# Nanobody recognition of a Bacteroidota acyl carrier protein

Target, acyl carrier protein from Bacteroidota: MNEEKLIEIVIEILKNAKKQIPANISMNMDLRNDLGLDSFNLAEMTVRIEDITGIDVFEAGVISTLQDAINRLK

Starting nanobody, numbered sequentially along the chain: QVQLQESGGGLVQAGGSLRLSCAASGNTSNIIATGWYRQAPGKEREFVAGILRNGITDYADSVKGRFTISRDNAKNTVYLQMNSLKPEDTAVYYCAVRFGLSRRRYRFYDYWGQGTQVTVSS

Predicted complex (target, then binder):
Amino acid sequence: MNEEKLIEIVIEILKNAKKQIPANISMNMDLRNDLGLDSFNLAEMTVRIEDITGIDVFEAGVISTLQDAINRLK
Amino acid sequence: QVQLQESGGGLVQAGGSLRLSCAASGNTSNIIATGWYRQAPGKEREFVAGILRNGITDYADSVKGRFTISRDNAKNTVYLQMNSLKPEDTAVYYCAVRFGLSRRRYRFYDYWGQGTQVTVSS
Repeated sequence: MNEEKLIEIVIEILKNAKKQIPANISMNMDLRNDLGLDSFNLAEMTVRIEDITGIDVFEAGVISTLQDAINRLK
Repeated sequence: QVQLQESGGGLVQAGGSLRLSCAASGNTSNIIATGWYRQAPGKEREFVAGILRNGITDYADSVKGRFTISRDNAKNTVYLQMNSLKPEDTAVYYCAVRFGLSRRRYRFYDYWGQGTQVTVSS
């Protein structure tokens, strides 16, 4: 799992939820406040990440940004 | 098959409180999130609050500090405590669960309750 794949996952979730997609997604954007992901979107994100990596990025607690998610995948 | 039983709606004066319940029965495996949405007449359905399978909660800005979502895993029930109610909170409130299936092409689907009316009078 790299940054590009994670950004692709977020874009797919936003498209499926019919939400606005920021023109430039950066790893320091807040999942809720900048990317607009609600609980159902975040749940989908964790399942997609776990399917690829075997890791539940929320298992150790709340994350705020895409960078936080990548840091837990190391 | 999952079934959702919503309860707790009603008529309340502004400033009052209600507690909504959403009891899930049947096959609750693969539920990855449970939440509440609402729809006022002439408006689109909007997210209110949600709770992930790991217990993380989320709220719409319009309800933060007034509403609290919680879960009783032993009863398969999710609650929405609604405090400091305002007339603009008047809506039909829907419980929803999101299912997620791993190892496939990301099959995500939602199951919705029938809705419960909340009416807040001024």

All structures and binding effects described here are computational predictions that only experiment could confirm.

Round 1. L52A in CDR2 and F108R in CDR3 were together predicted to be severely damaging. The binder's L52 had rested against target S39, A43 and F58, and its F108 against target E44, V47 and R48. The variant could not be placed reliably. Shortening one nonpolar side chain and charging the other probably weakened both patches, though their shares are unknown.

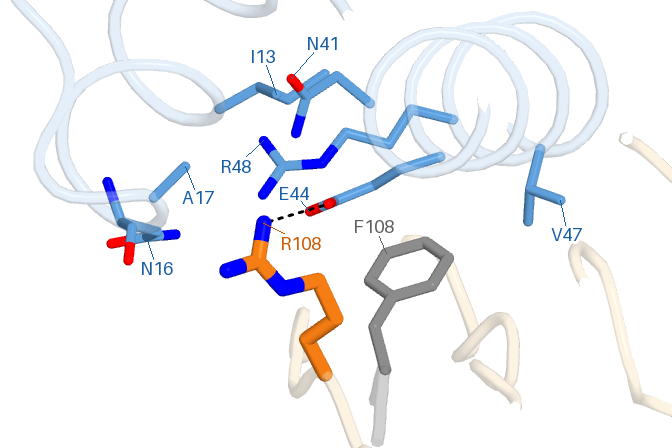
F108R near target E44, V47 and R48, with the old side chain gray, the new one orange and target residues blue. The close-ups each come from a single predicted structure, whose polar contacts are dashed; the description keeps to bonds found in a majority of the models.

Round 2. R103K and F108Y, both in CDR3, came out behind the starting design in the prediction. R103 had only grazed target D51, whereas F108 lay in the interface. Again no dependable pose emerged. The added hydroxyl may suit the surface around target V47 poorly, but the lysine could also be responsible.

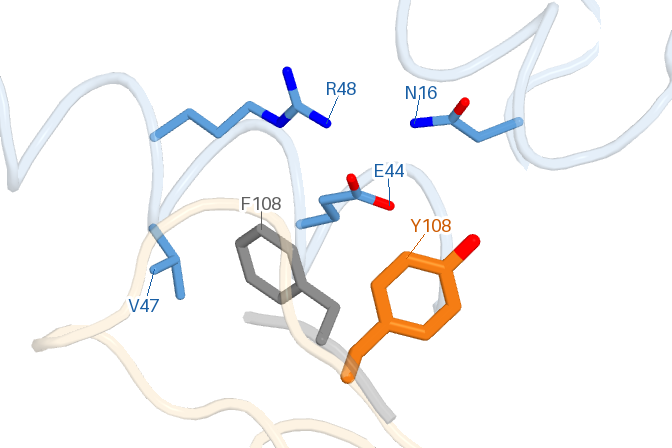
F108Y near target E44, V47 and R48.

Round 3. T57V in CDR2 with D110E in CDR3 was predicted to impair binding. Valine gave up threonine's faint contact with target R32 and S39, while the longer acid still touched target F40. Binder I56 reached target G61, but binder D58 and R98 lost hydrogen bonds to the backbone of target S39 and F40, respectively. The cost may therefore have been indirect.

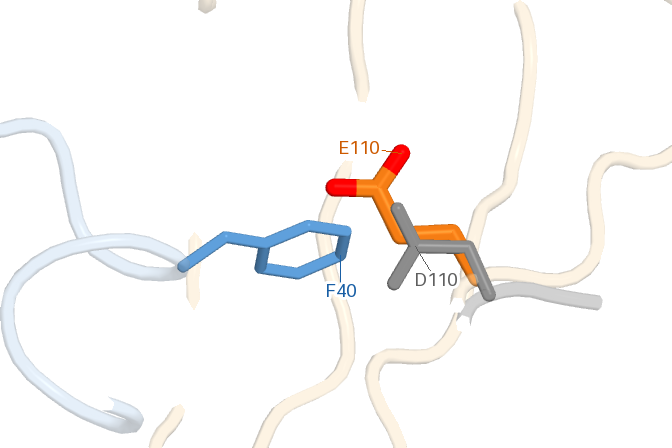
D110E beside target F40.

Round 4. I51E in CDR2 with R98Y in CDR3 was predicted to be tolerated, without displacing the incumbent. Position 51 lost a marginal contact with target S39. Tyrosine retained arginine's packing on target F40, dropped its backbone hydrogen bond, and exchanged the salt bridge to target E44 for a hydrogen bond. New links from binder R53 to target T46 and D56 may have compensated.

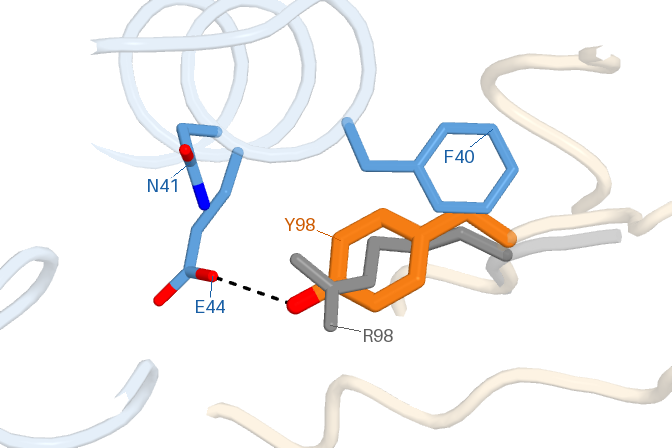
R98Y with target F40, N41 and E44.

Round 5. N54S in CDR2 was superior by the score and became the incumbent. Asparagine had hydrogen-bonded to the backbone of target F58; serine packed against that residue instead. Binder I56 gained target G61, while framework F47 lost target D38. The smaller side chain perhaps let CDR2 settle more comfortably.

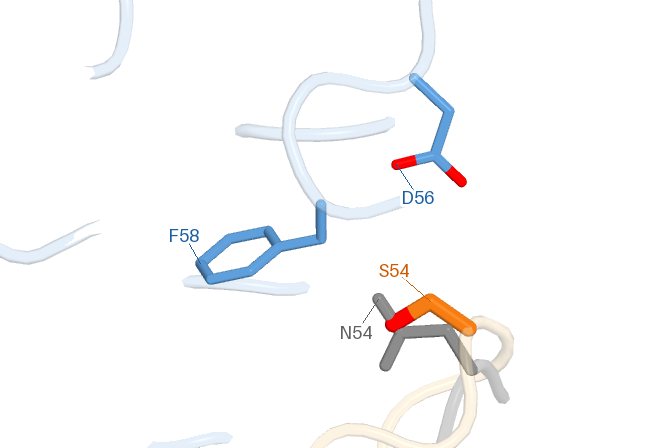
N54S beside target D56 and F58.

Round 6. A33V in CDR1 came out level in the prediction and was not retained. Alanine had touched only target F40, whereas valine also reached S39 and A43. Binder F47 regained target D38, but binder D110 left F40. Broader nonpolar packing brought no net advantage here.

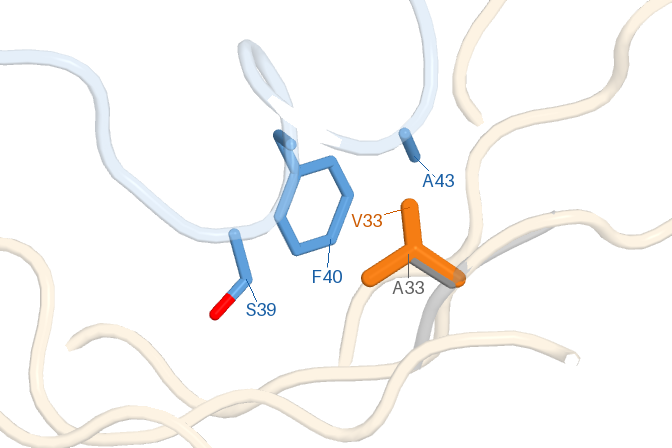
A33V against target S39, F40 and A43.

Round 7. D58G in CDR2 fell far behind the incumbent in the prediction. The aspartate had formed a salt bridge with target R32 and a hydrogen bond with target S39. Glycine has no side chain to offer either, and the resulting pose was uncertain, suggesting that this design relied on the aspartate as an anchor.

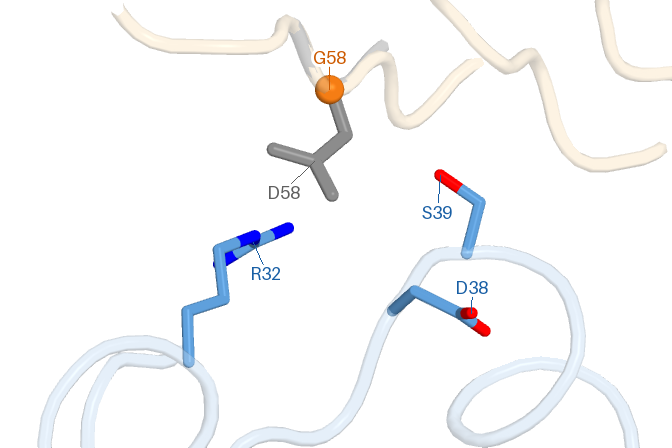
D58G laid onto the earlier design's pose, near target R32, D38 and S39.

Round 8. I56V in CDR2 was predicted to improve binding and was carried forward alongside N54S. Valine kept all of isoleucine's target partners, F58, G61 and V62, and binder F47 recovered target D38. A branched side chain one carbon smaller may have fitted this nonpolar patch with less crowding.

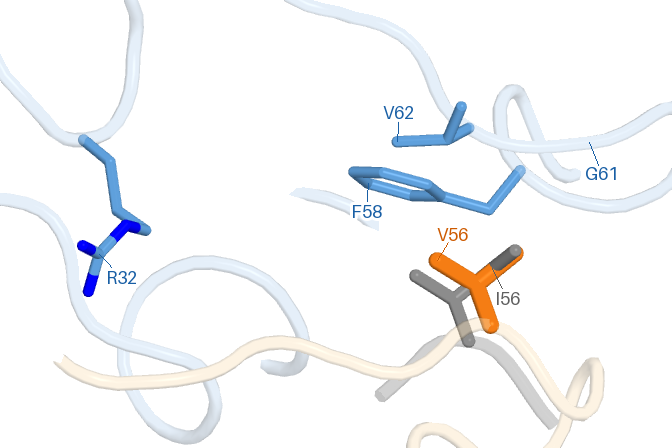
I56V against target F58, G61 and V62.

Round 9. R53E in CDR2 was inferior by the score. Arginine had formed salt bridges with target E50 and D56. Glutamate made no lasting contact, and binder V56 lost target G61. The reversal removed attraction to two carboxylates and probably introduced repulsion.

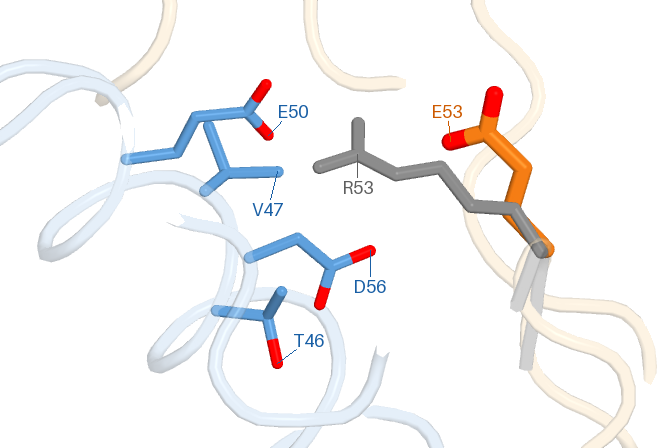
R53E near target E50 and D56.

Round 10. I32T in CDR1, with R98K and D110L in CDR3, was predicted to be highly damaging. Threonine kept isoleucine's contact with target V47 but lost A43. Lysine preserved the packing on target F40 and the salt bridge to E44, but not the hydrogen bond to the F40 backbone. Leucine, like aspartate, touched F40. Poorer nonpolar coverage at position 32 was a plausible cause, although no substitution was isolated.

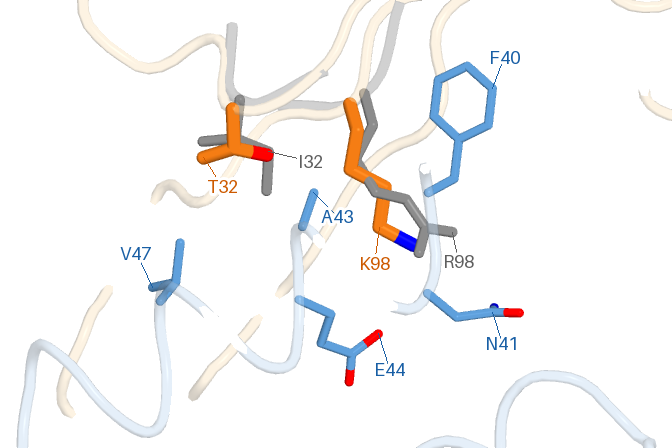
R98K and I32T with target F40, A43, E44 and V47.

Round 11. A33V and T34S in CDR1, with Y106H in CDR3, came out ahead in the prediction, and all three entered the incumbent. Valine again spanned target S39, F40 and A43, while binder D110 left F40. Position 34 still only brushed F40. Tyrosine had lain against target V47, R48 and D51, hydrogen-bonding to D51; histidine instead packed against and hydrogen-bonded to R48. Since A33V alone had been neutral in an earlier background, the gain may have required its companions.

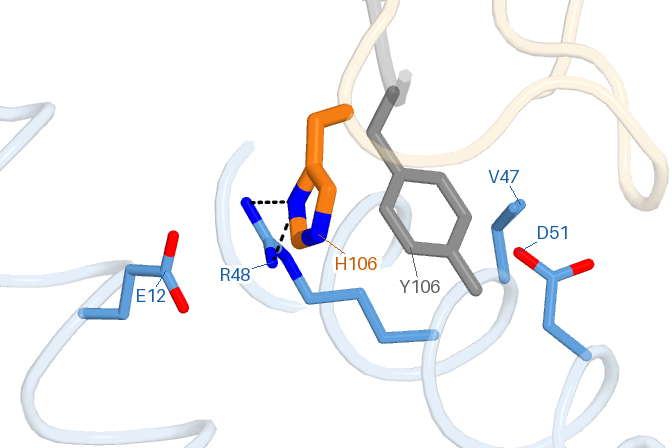
Y106H near target V47, R48 and D51.

Round 12. D58G, applied to the new incumbent, was predicted to impair binding severely. The salt bridge to target R32 was removed, and no credible pose was found. The intervening substitutions had apparently not relieved the dependence on this aspartate.

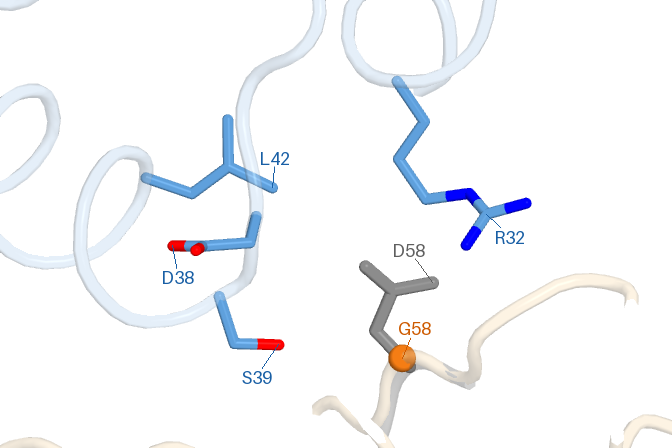
D58G laid onto the earlier design's pose, beside target R32, D38 and S39.

Round 13. S102P in CDR3 was predicted to be tolerated, leaving the incumbent in place. Serine had skimmed target V47 and D51, and proline skimmed only D51. This peripheral position seemed able to accept a stiffer backbone.

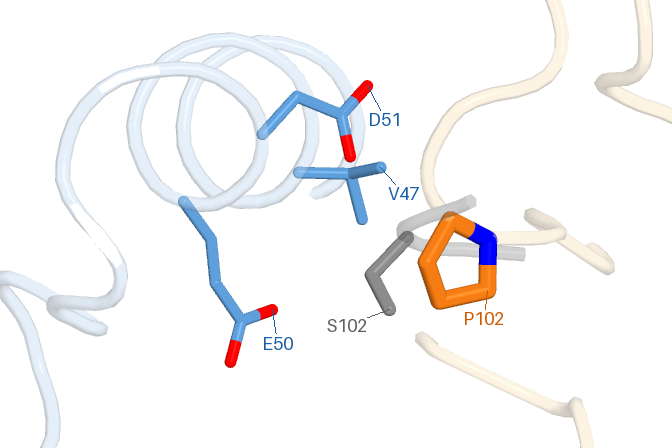
S102P near target V47 and D51.

Round 14. I32M in CDR1 with V56L in CDR2 was far inferior by the score. Methionine kept target V47 but lost A43, and leucine kept target F58 and V62 but lost G61. Framework contacts shifted too: F47 traded target S39 for F40, and Y37 lost a hydrogen bond to target D38. Both substitutions preserved hydrophobicity, so shape probably mattered at one or both sites.

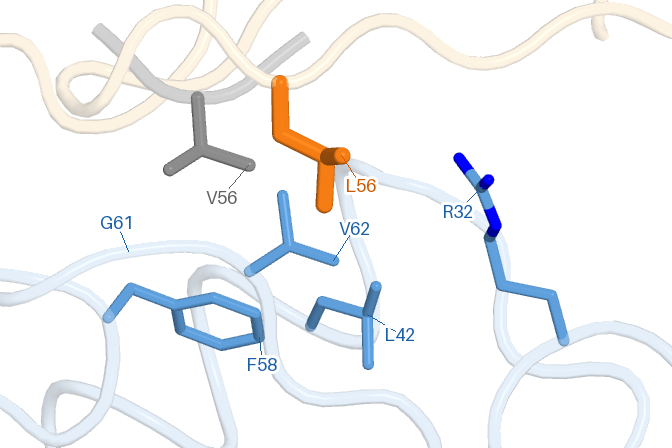
V56L against target F58, G61 and V62.

Round 15. D58G in CDR2 with Y109K in CDR3 was predicted to be advantageous and became the incumbent. Glycine lost the salt bridge and merely grazed target R32 and S39. Binder F47 gained target F40, while Y37 lost its hydrogen bond to target D38. Because D58G alone had been very damaging in this same background, the reversal pointed to Y109K. Yet neither tyrosine nor lysine at 109 touched the target consistently, so the contacts did not explain it. A more positive binder might suit this acidic target, but that remained conjecture.

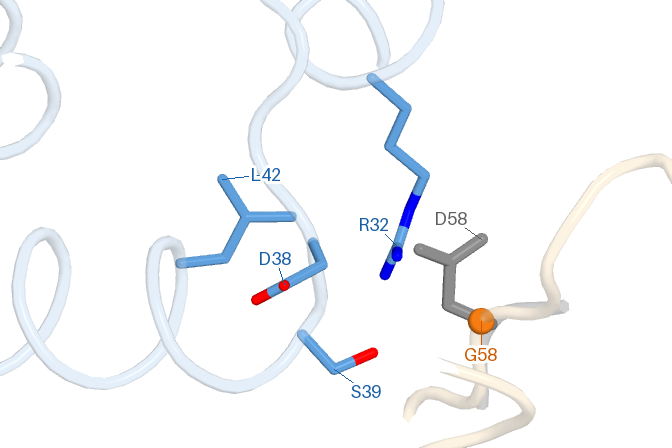
D58G near target R32, D38 and S39.

Round 16. T28I in CDR1 was predicted to be neutral and was not kept. Neither side chain engaged the target steadily, so the added hydrophobicity presumably had nothing to act on.

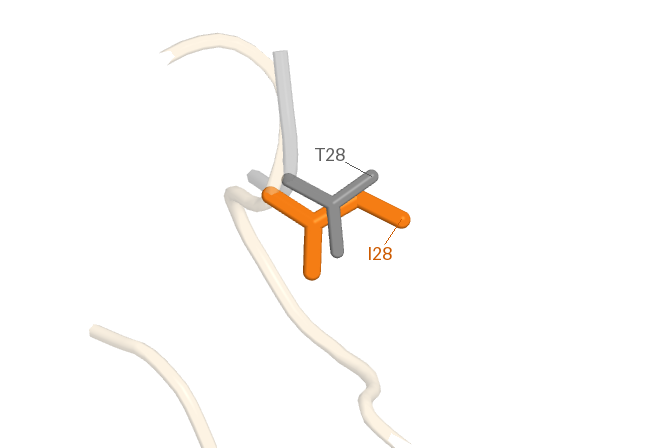
T28I, with no target residue close enough to be drawn.

The best design was that of round 15, carrying A33V, T34S, N54S, I56V, D58G, Y106H and Y109K. It came out far ahead of the start in the prediction, with a confidently modelled interface.

Final sequence: QVQLQESGGGLVQAGGSLRLSCAASGNTSNIIVSGWYRQAPGKEREFVAGILRSGVTGYADSVKGRFTISRDNAKNTVYLQMNSLKPEDTAVYYCAVRFGLSRRRHRFKDYWGQGTQVTVSS

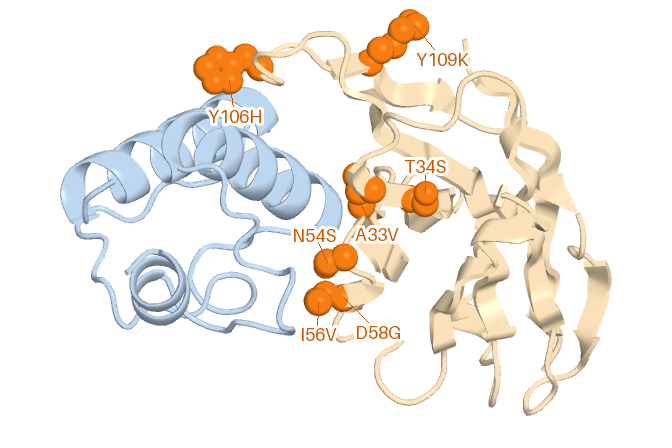
The final complex, with the target pale blue, the binder pale orange and the side chains that differ from the start as orange spheres.

For this target, the predictions favor closely fitted nonpolar packing flanked by positive charge. Target F40 was surrounded by binder V33, Y37, F47, A96 and R98. Binder I32 covered target A43 and V47, L52 spanned S39, A43 and F58, and F108 lay on E44 and V47. Near target F58, the preferred side chains were small: serine at binder position 54 and valine at 56. Binder R53 matched target E50 and D56, and R98 matched E44, although tyrosine at 98 was tolerated alongside I51E.

The predictions argue against an acid at binder position 53 and, less conclusively because the substitutions came in groups, against leucine at 56 or replacing I32, L52 or F108. They favor keeping the binder's D58 opposite target R32 unless glycine there is accompanied by K109.